# Side-chain swaps in an antibody against a winged helix-turn-helix regulator

The starting design was an antibody Fv set against a winged helix-turn-helix transcriptional regulator from the Cyanobacteriota/Melainabacteria group.

Target: MSQDALNCCLPEQARPPAFPAGLGAAAALFKALGDEVRLKLLHLVSNQEVCVCDLVDVLDMAQGTLSHHLGVLQGAGLVTARKQGRWNYYRATDLARQPLAALHPAAESAGSVPA

Starting design: VH: QVQLQQSGADLVRPGASVKLSCTASGFESYVYAIHWVKQRPEQGLEWIGRIGAIVGSTKYAPKFQDKATLTADTSSNTAYLQLSSLTSEDTAVYYCGRGATLDSWGQGTTLTVSS VL: DIVMTQSQKLMSTSVGDRVSITCKASQIVDDSVAWYQQKPGQSPKPLIYLASTRYTGVPDRFTGSGSGTDFTLTINNVQSDDLADYFCLQNYQFPRTFGAGTKLELK

Predicted structure:
């Protein structure tokens, strides 16, 4: 039995507010952000394009593990990749701006001028 | 512009310890591991080790595991190479380098170990 | 440890020549090889990474080639400013290891 059929029979209930568009994409975005390794990766590629080789080097993690996490971030639109030879270079997209600001609230208040 | 500025030349006695520094500018230093390289005229370039400051991860060449200690201070964008129990074999120029491909090098620090 | 062998320690050349400096890895390192130029009293300068990719600002006459175990740095139209030591590095695994170097000098 669907919830819509039940609602049509309750005439005194206020109509619920419309859902915002894009909640499926938003849920995927928050799932991609909900991992400590992915937050570290997003932080490292936030201000500059970084080679996967340097991410392996600095984090001391297996390349396959990092490539998996970068793929999840890329699928959510949080990073872009550029290939050169067999190496991938990653950079955070504009979509990552607000989540990254949440990681540095003190820096945002200290270093930015409110609009 | 990317720069790695190393500490000045040092003259030390055998048996002492010394701490060499490498200060990064023009990039977010925590994004990259900092590598250290020893050079003597007849021995060529010898990789000592590297430190990923953001996670504190270190790797050393086996030859240097009991000689070298790598540390970093992310607040000052500075990596350190400490050499212990110095001998004449430690007289060399020491370089720091950025990242998996050593795409930027410091100017070198000349260490002289002399009685 | 991966041994990087530069079989020629010293190479003599003339301005305008083409020279090839080789580097052989003791095991497969894919394309994880970089090349550096060093002049007396200076730190090494990066030339090539990923076996064949030039760094920005490196003249086109420097080319890198090879994969697996055999790598070559080729200098076309050698200039007097190219007289230096040349080192390869593998960054495939730890510990990182350098070749012993090849010195390029004029005849």
């Amino acid at each position: 039995m669907s919830q819509d059929a039940l609602n049509c029979c309750l005439p005194e209930q206020a109509r619920p507010p419309a859902f915002p568009a894009g909640l499926g994409a938003a849920a995927a975005l928050f799932k991609a952000l909900g991992d400590e390794v992915r937050l570290k990766l997003l932080h490292l590629v936030s201000n500059q394009e970084v080679c996967v080789c340097d991410l392996v080097d600095v984090l001391d993690m297996a390349q396959g593990t990092l490539s998996h996490h970068l793929g999840v971030l890329q699928g959510a639109g949080l990073v872009t990749a550029r290939k050169q030879g067999r190496w991938n270079y990653y950079r955070a997209t504009d979509l990552a701006r607000q989540p990254l600001a949440a990681l540095h609230p003190a820096a945002e208040s200290a270093g930015s001028v409110p609009a | 512009q990317v720069q790695l500025q190393q500490s000045g030349a040092d003259l030390v006695r055998p048996g002492a310890s010394v701490k060499l520094s490498c200060t990064a500018s023009g990039f977010e230093s925590y994004v990259y591991a900092i590598h250290w390289v020893k050079q003597r005229p007849e021995q060529g370039l010898e990789w000592i080790g590297r430190i990923g400051a953001i996670v504190g991860s270190t790797k050393y060449a086996p030859k240097f595991q009991d000689k070298a200690t790598l540390t970093a201070d992310t607040s000052s964008n500075t990596a350190y190479l400490q050499l212990s129990s110095l001998t004449s074999e430690d007289t060399a120029v020491y370089y720091c380098g950025r990242g998996a491909t050593l795409d930027s090098w410091g100017q070198g620090t000349t260490l002289t170990v002399s009685s | 440890d991966i041994v990087m062998t530069q079989s020629q320690k010293l190479m003599s050349t003339s301005v305008g020549d083409r020279v090839s400096i080789t580097c052989k890895a003791s095991q497969i390192v894919d394309d994880s090889v970089a090349w550096y130029q060093q002049k007396p009293g200076q730190s090494p300068k990066p030339l090539i990474y990923l076996a064949s990719t030039r760094y920005t600002g490196v003249p086109d006459r420097f080319t890198g080639s090879g994969s697996g175990t055999d790598f070559t740095l080729t200098i076309n139209n050698v200039q007097s400013d190219d007289l230096a030591d040349y080192f390869c590095l593998q960054n495939y695994q730890f510990p990182r290891t350098f070749g012993a170097g090849t010195k390029l000098e004029l005849k």

All structures and outcomes here were computed rather than measured, and real binding may differ. Numbering is sequential along each chain.

Target D57 lay at the center of the site. Heavy-chain R50 and light-chain R96 formed salt bridges with it, while heavy-chain H35 and the backbone of heavy-chain A100 supplied hydrogen bonds. On one flank, CDR-H1 rested against target H43, L44 and Q48. On the other, the light chain met target Q84, R86 and W87.

Each mutant was built on, and compared with, the baseline, meaning the best design so far.

## Mutant 1

With heavy-chain Y32F and G99L, the antibody was predicted to bind far less tightly. The first swap removed the hydroxyl from a tyrosine that had hydrogen-bonded to target Q48. The second added bulk beside target D54 and D57. Either could have hurt, and no reliable pose emerged to separate them.

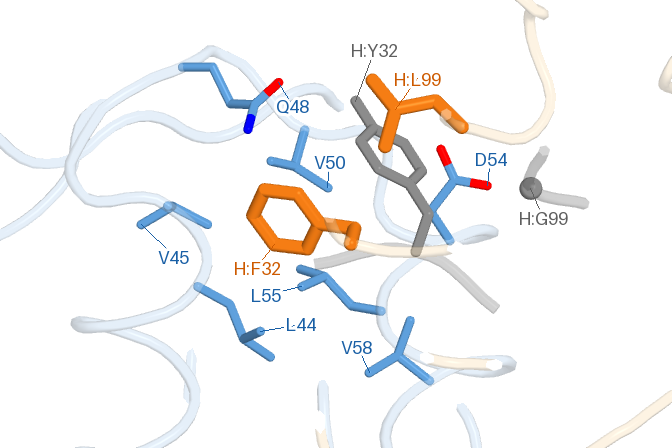
Heavy-chain Y32F and G99L near target Q48 and D54, with old side chains gray, new ones orange and target residues blue. Throughout, dashed lines are the polar contacts of just the one model drawn; the discussion ignores those that don't recur across predictions.

## Mutant 2

Heavy-chain E28A and S57Y left predicted binding essentially untouched. The glutamate had only grazed the target. In CDR-H2, tyrosine gave up serine's hydrogen bond to target D60 but lay against both L59 and D60. Neighboring contacts shifted too, apparently an even trade.

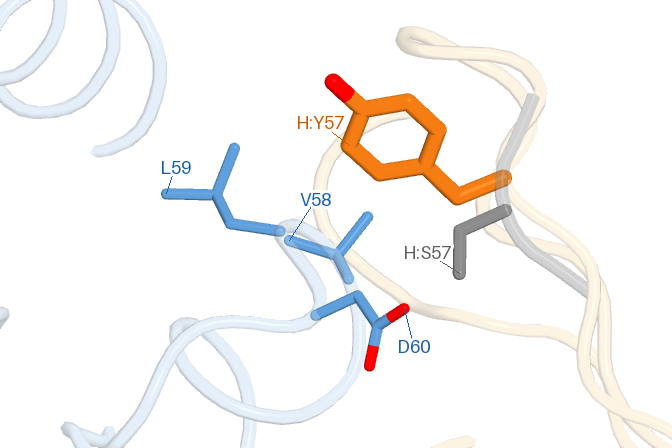
Heavy-chain S57Y beside target V58, L59 and D60.

## Mutant 3

The mutant carrying heavy-chain A33H and G99K bound far worse, according to the prediction. Both small residues had sat close to target D57. A lysine might seem suited to that acidic patch, but charge helps only if the side chain fits. Crowding was plausible, although the complex was too uncertain to show it.

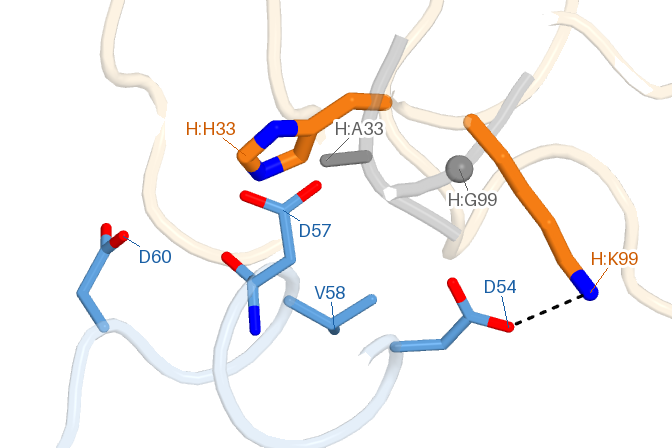
Heavy-chain A33H and G99K near target D54 and D57.

## Mutant 4

When heavy-chain E28S and G52F were introduced, the modelled complex was far weaker, and its geometry was unclear. Heavy-chain position 28 had already tolerated alanine, so suspicion fell on the phenylalanine, which put a ring where a CDR-H2 glycine had just reached target V58.

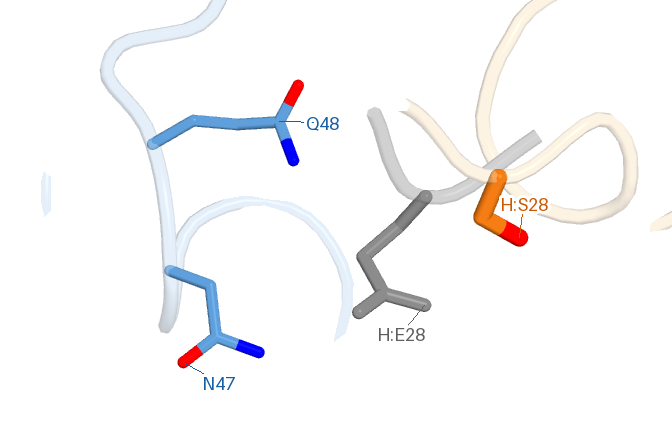
Heavy-chain E28S near target N47 and Q48, overlaid on the earlier pose.

## Mutant 5

Heavy-chain G52I and light-chain D31E made the antibody a far looser binder in the prediction. It could not be placed with confidence. The light-chain swap kept the charge that had paired with target R86, so replacing the glycine again seemed the likelier cause.

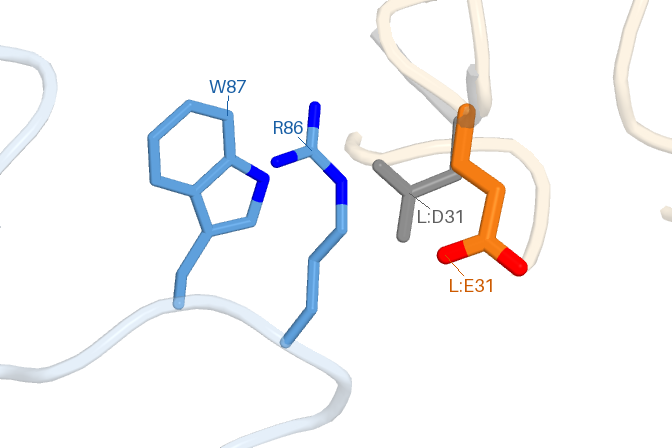
Light-chain D31E near target R86 and W87, overlaid on the earlier pose.

## Mutant 6

With heavy-chain Y30H and R50I, the antibody was expected to bind less tightly. The tyrosine had hydrogen-bonded to target H43, and the arginine had formed salt bridges with target D57 and D60. No dependable structure resulted, but isoleucine could not have supplied that charge pairing.

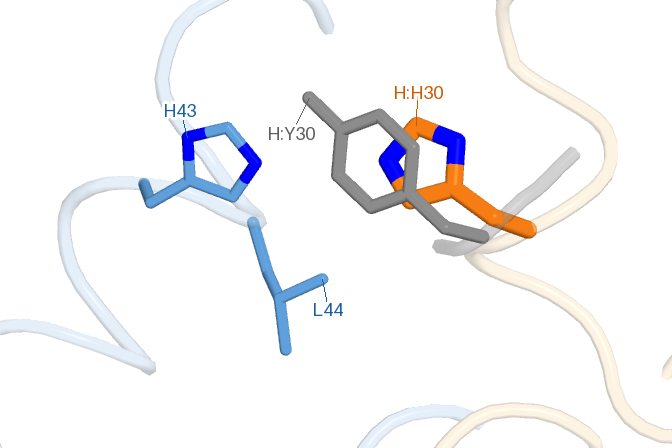
Heavy-chain Y30H beside target H43 and L44.

## Mutant 7

Heavy-chain A33I and light-chain F94M severely compromised predicted binding. The alanine had nestled against target D57, which the phenylalanine only brushed. The new arrangement was unresolved, but together with mutant 3 the result suggested little spare room at heavy-chain position 33.

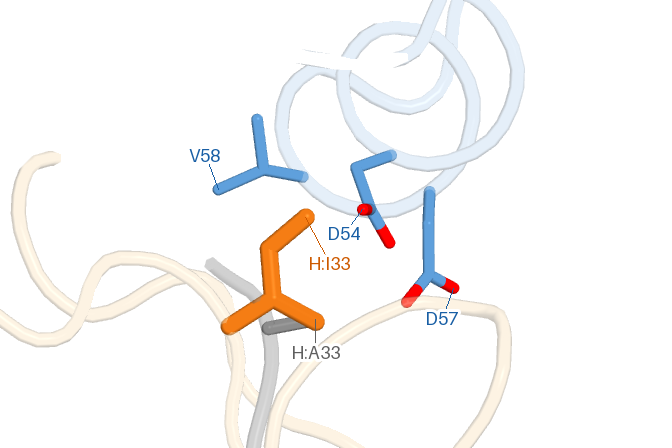
Heavy-chain A33I near target D54, D57 and V58, overlaid on the earlier pose.

## Mutant 8

The mutant with heavy-chain S57G and light-chain D30Y bound about equally, as modelled. It lost the serine's hydrogen bond to target D60 and the aspartate's salt bridge to target R86. Heavy-chain R50 also lost its salt bridges, but gained a hydrogen bond to the backbone of target V58. That bond and extra packing nearby may have compensated.

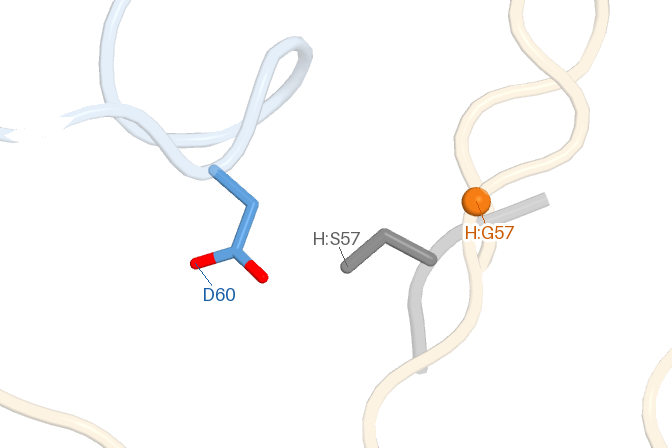
Heavy-chain S57G beside target D60.

## Mutant 9

When heavy-chain H35W and light-chain T53E were introduced, the computed complex was weaker. Tryptophan did not keep histidine's hydrogen bond to target D57. Glutamate gave up threonine's packing against target Q84 and merely skimmed G85. Either loss could have contributed.

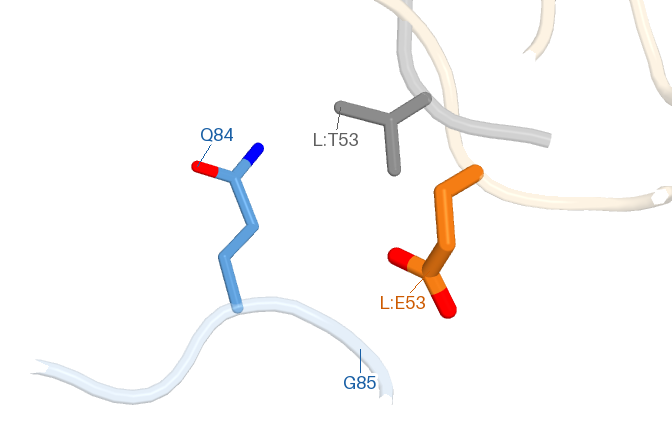
Light-chain T53E near target Q84 and G85.

## Mutant 10

Heavy-chain E28W and light-chain L50W made the antibody a tighter predicted binder. The heavy-chain tryptophan rested on target N47, which glutamate had hardly reached. The light-chain tryptophan, in CDR-L2, kept leucine's contact with target W87 and extended to C53. Both broad rings plausibly covered unused surface, so neither could take sole credit. This mutant became the baseline.

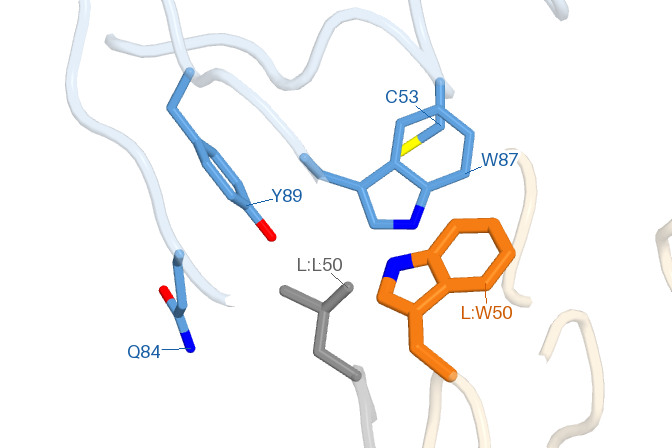
Light-chain L50W among target C53, Q84, W87 and Y89.

## Mutant 11

With heavy-chain Y30L and Y32E, the modelled antibody appeared to bind less tightly. Leucine lost the hydrogen bond to target H43. Glutamate formed one to target Q48, but brought negative charge close to target D54. Repulsion there may have added to losses elsewhere, including the salt bridge from heavy-chain R50 to target D60.

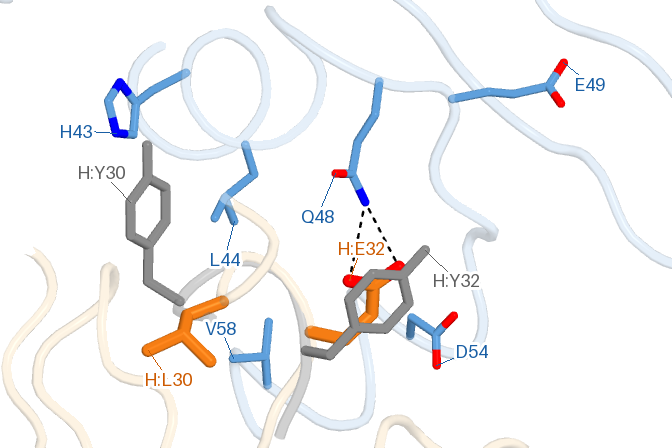
Heavy-chain Y30L and Y32E near target H43, Q48 and D54.

## Mutant 12

Heavy-chain G52I and V55T were expected to compromise binding greatly. No trustworthy pose was found. Threonine added polarity where valine had leaned on target L59. However, every replacement of heavy-chain G52 had accompanied a large drop, suggesting that the loop needed glycine's small size or backbone freedom.

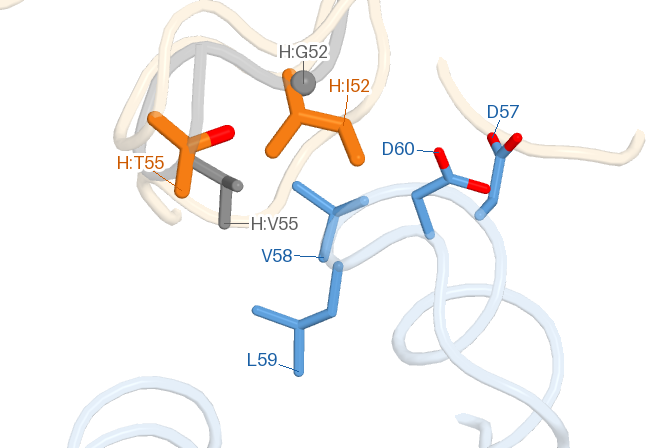
Heavy-chain G52I and V55T near target V58 and L59, overlaid on the earlier pose.

## Mutant 13

The mutant with light-chain Y55H and F94Q bound better, by prediction, and became the baseline. Neither new side chain made a lasting contact with the target, and the old phenylalanine had only grazed target D57. The contacts did not explain the gain.

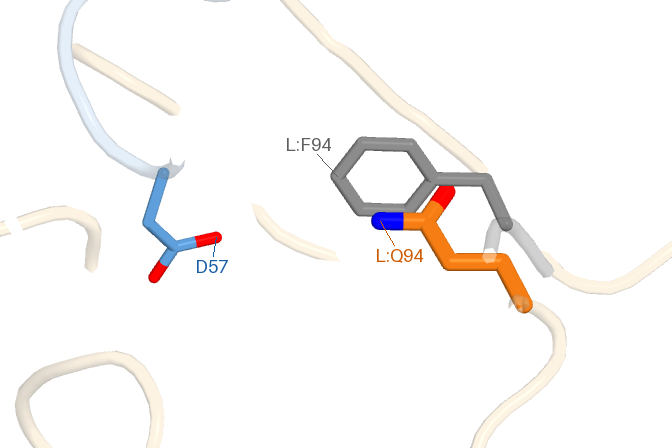
Light-chain F94Q near target D57.

## Mutant 14

When heavy-chain H35R and light-chain W50Y were introduced, the predicted complex was far weaker. Arginine did form a salt bridge with target D57, but tyrosine no longer reached target C53. Contacts with target R86 also thinned, and heavy-chain D103 came near the like-charged target D54. The long arginine may have disturbed a site already served by two others.

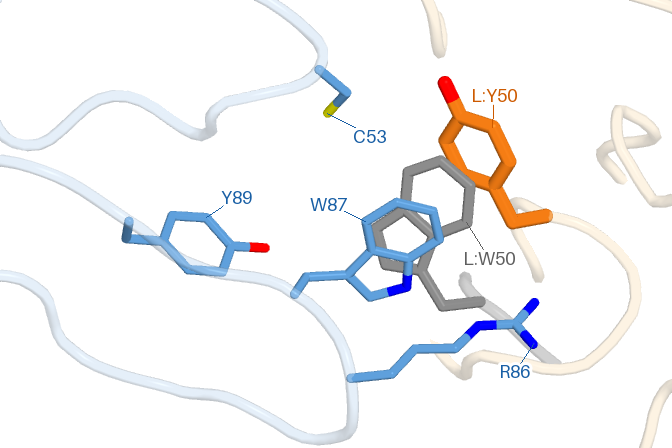
Light-chain W50Y among target C53, R86, W87 and Y89.

## Mutant 15

Heavy-chain R50P and light-chain R96D made the antibody, as computed, a far looser binder than the baseline. Both arginines that had paired with target D57 were gone, one replaced by a backbone-restricting proline and the other by an acid. Lost charge pairing was a reasonable inference, though the pose remained uncertain.

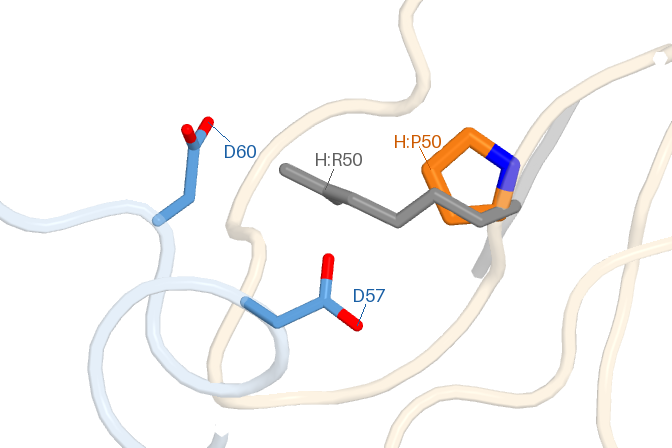
Heavy-chain R50P near target D57 and D60, overlaid on the earlier pose.

## Mutant 16

With heavy-chain Y30F and light-chain Y49F, the antibody was predicted to bind about as tightly. The heavy-chain ring lost its hydrogen bond to target H43 and its packing against H43 and L44, suggesting that these contacts were dispensable. The light-chain tyrosine, a framework residue, had scarcely touched the target in the baseline.

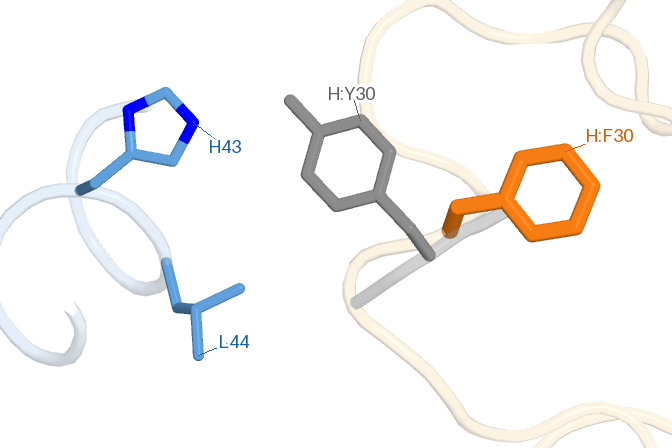
Heavy-chain Y30F beside target H43 and L44.

## Mutant 17

Heavy-chain F27W and G99S compromised modelled binding. Neither position had much direct contact before or after. Yet target D57 lost its packing against heavy-chain A33 and its hydrogen bond with heavy-chain H35. This disturbance at the center apparently outweighed new contacts elsewhere.

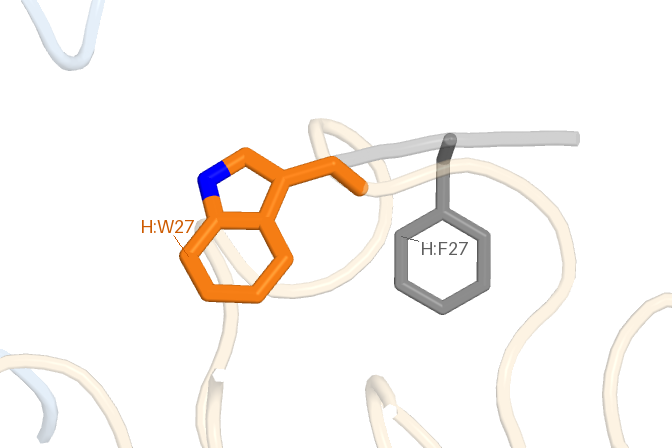
Heavy-chain F27W, with the old binder overlaid on the new pose and no target residue near enough to draw.

## Mutant 18

The mutant with heavy-chain W28P and L102I was predicted to bind better, and both swaps were kept. Proline sat against target Q48, replacing tryptophan's contacts with target H43 and N47, while heavy-chain S57 gained a hydrogen bond to the backbone of target V58. The CDR-H3 isoleucine, like the leucine before it, had no stable target contact. Either swap might have acted through loop shape.

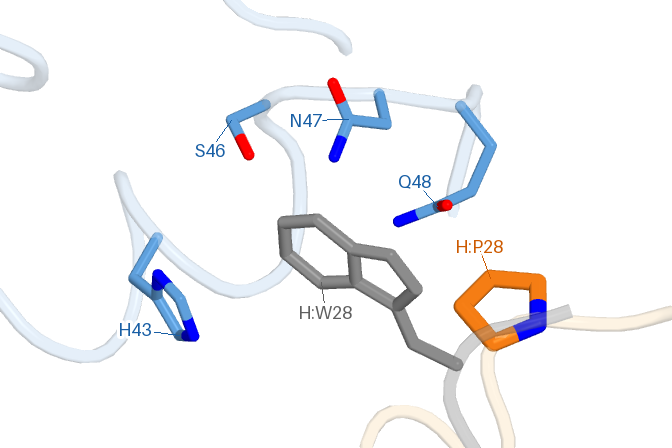
Heavy-chain W28P near target H43, N47 and Q48.

## What the target wanted from a binder

The best design was mutant 18, which differed from the start by heavy-chain E28P and L102I and light-chain L50W, Y55H and F94Q. Its predicted binding was far better than the starting design's, with moderate confidence in the interface.

Final design: VH: QVQLQQSGADLVRPGASVKLSCTASGFPSYVYAIHWVKQRPEQGLEWIGRIGAIVGSTKYAPKFQDKATLTADTSSNTAYLQLSSLTSEDTAVYYCGRGATIDSWGQGTTLTVSS VL: DIVMTQSQKLMSTSVGDRVSITCKASQIVDDSVAWYQQKPGQSPKPLIYWASTRHTGVPDRFTGSGSGTDFTLTINNVQSDDLADYFCLQNYQQPRTFGAGTKLELK

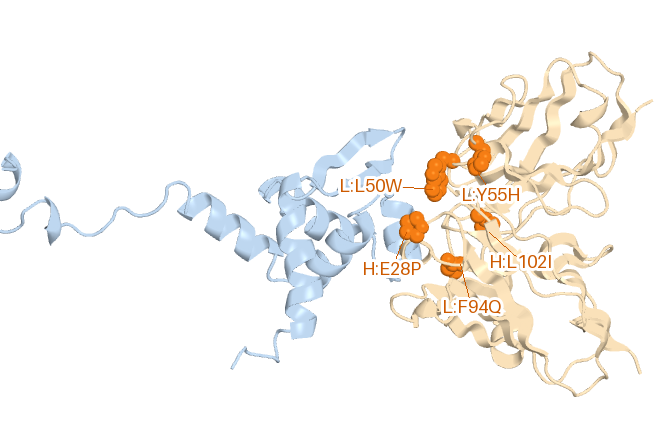
The final complex, with the target pale blue, the binder pale orange and side chains that differ from the start as orange spheres.

The predictions favored a close-fitting, positively charged setting for target D57: arginines at heavy-chain 50 and light-chain 96, histidine at heavy-chain 35, and the backbone of heavy-chain A100 bonding to target D54 and D57. Around that center, they favored keeping heavy-chain A33, G52 and G99 small.

On the flanks, the favored design had tryptophan at light-chain 50 against target C53 and W87, with acidic light-chain D31 and polar S32 holding target R86. Heavy-chain Y32 lay against target D54, and compact, nonpolar heavy-chain P28, V31 and V55 met target Q48, V50 and L59, respectively. Heavy-chain positions 28 and 57 accepted varied side chains.

The predictions argued against adding bulk near the center, removing its arginines or placing acids beside target D54 and D57. Because swaps always came in pairs, each preference at a single position remained an inference.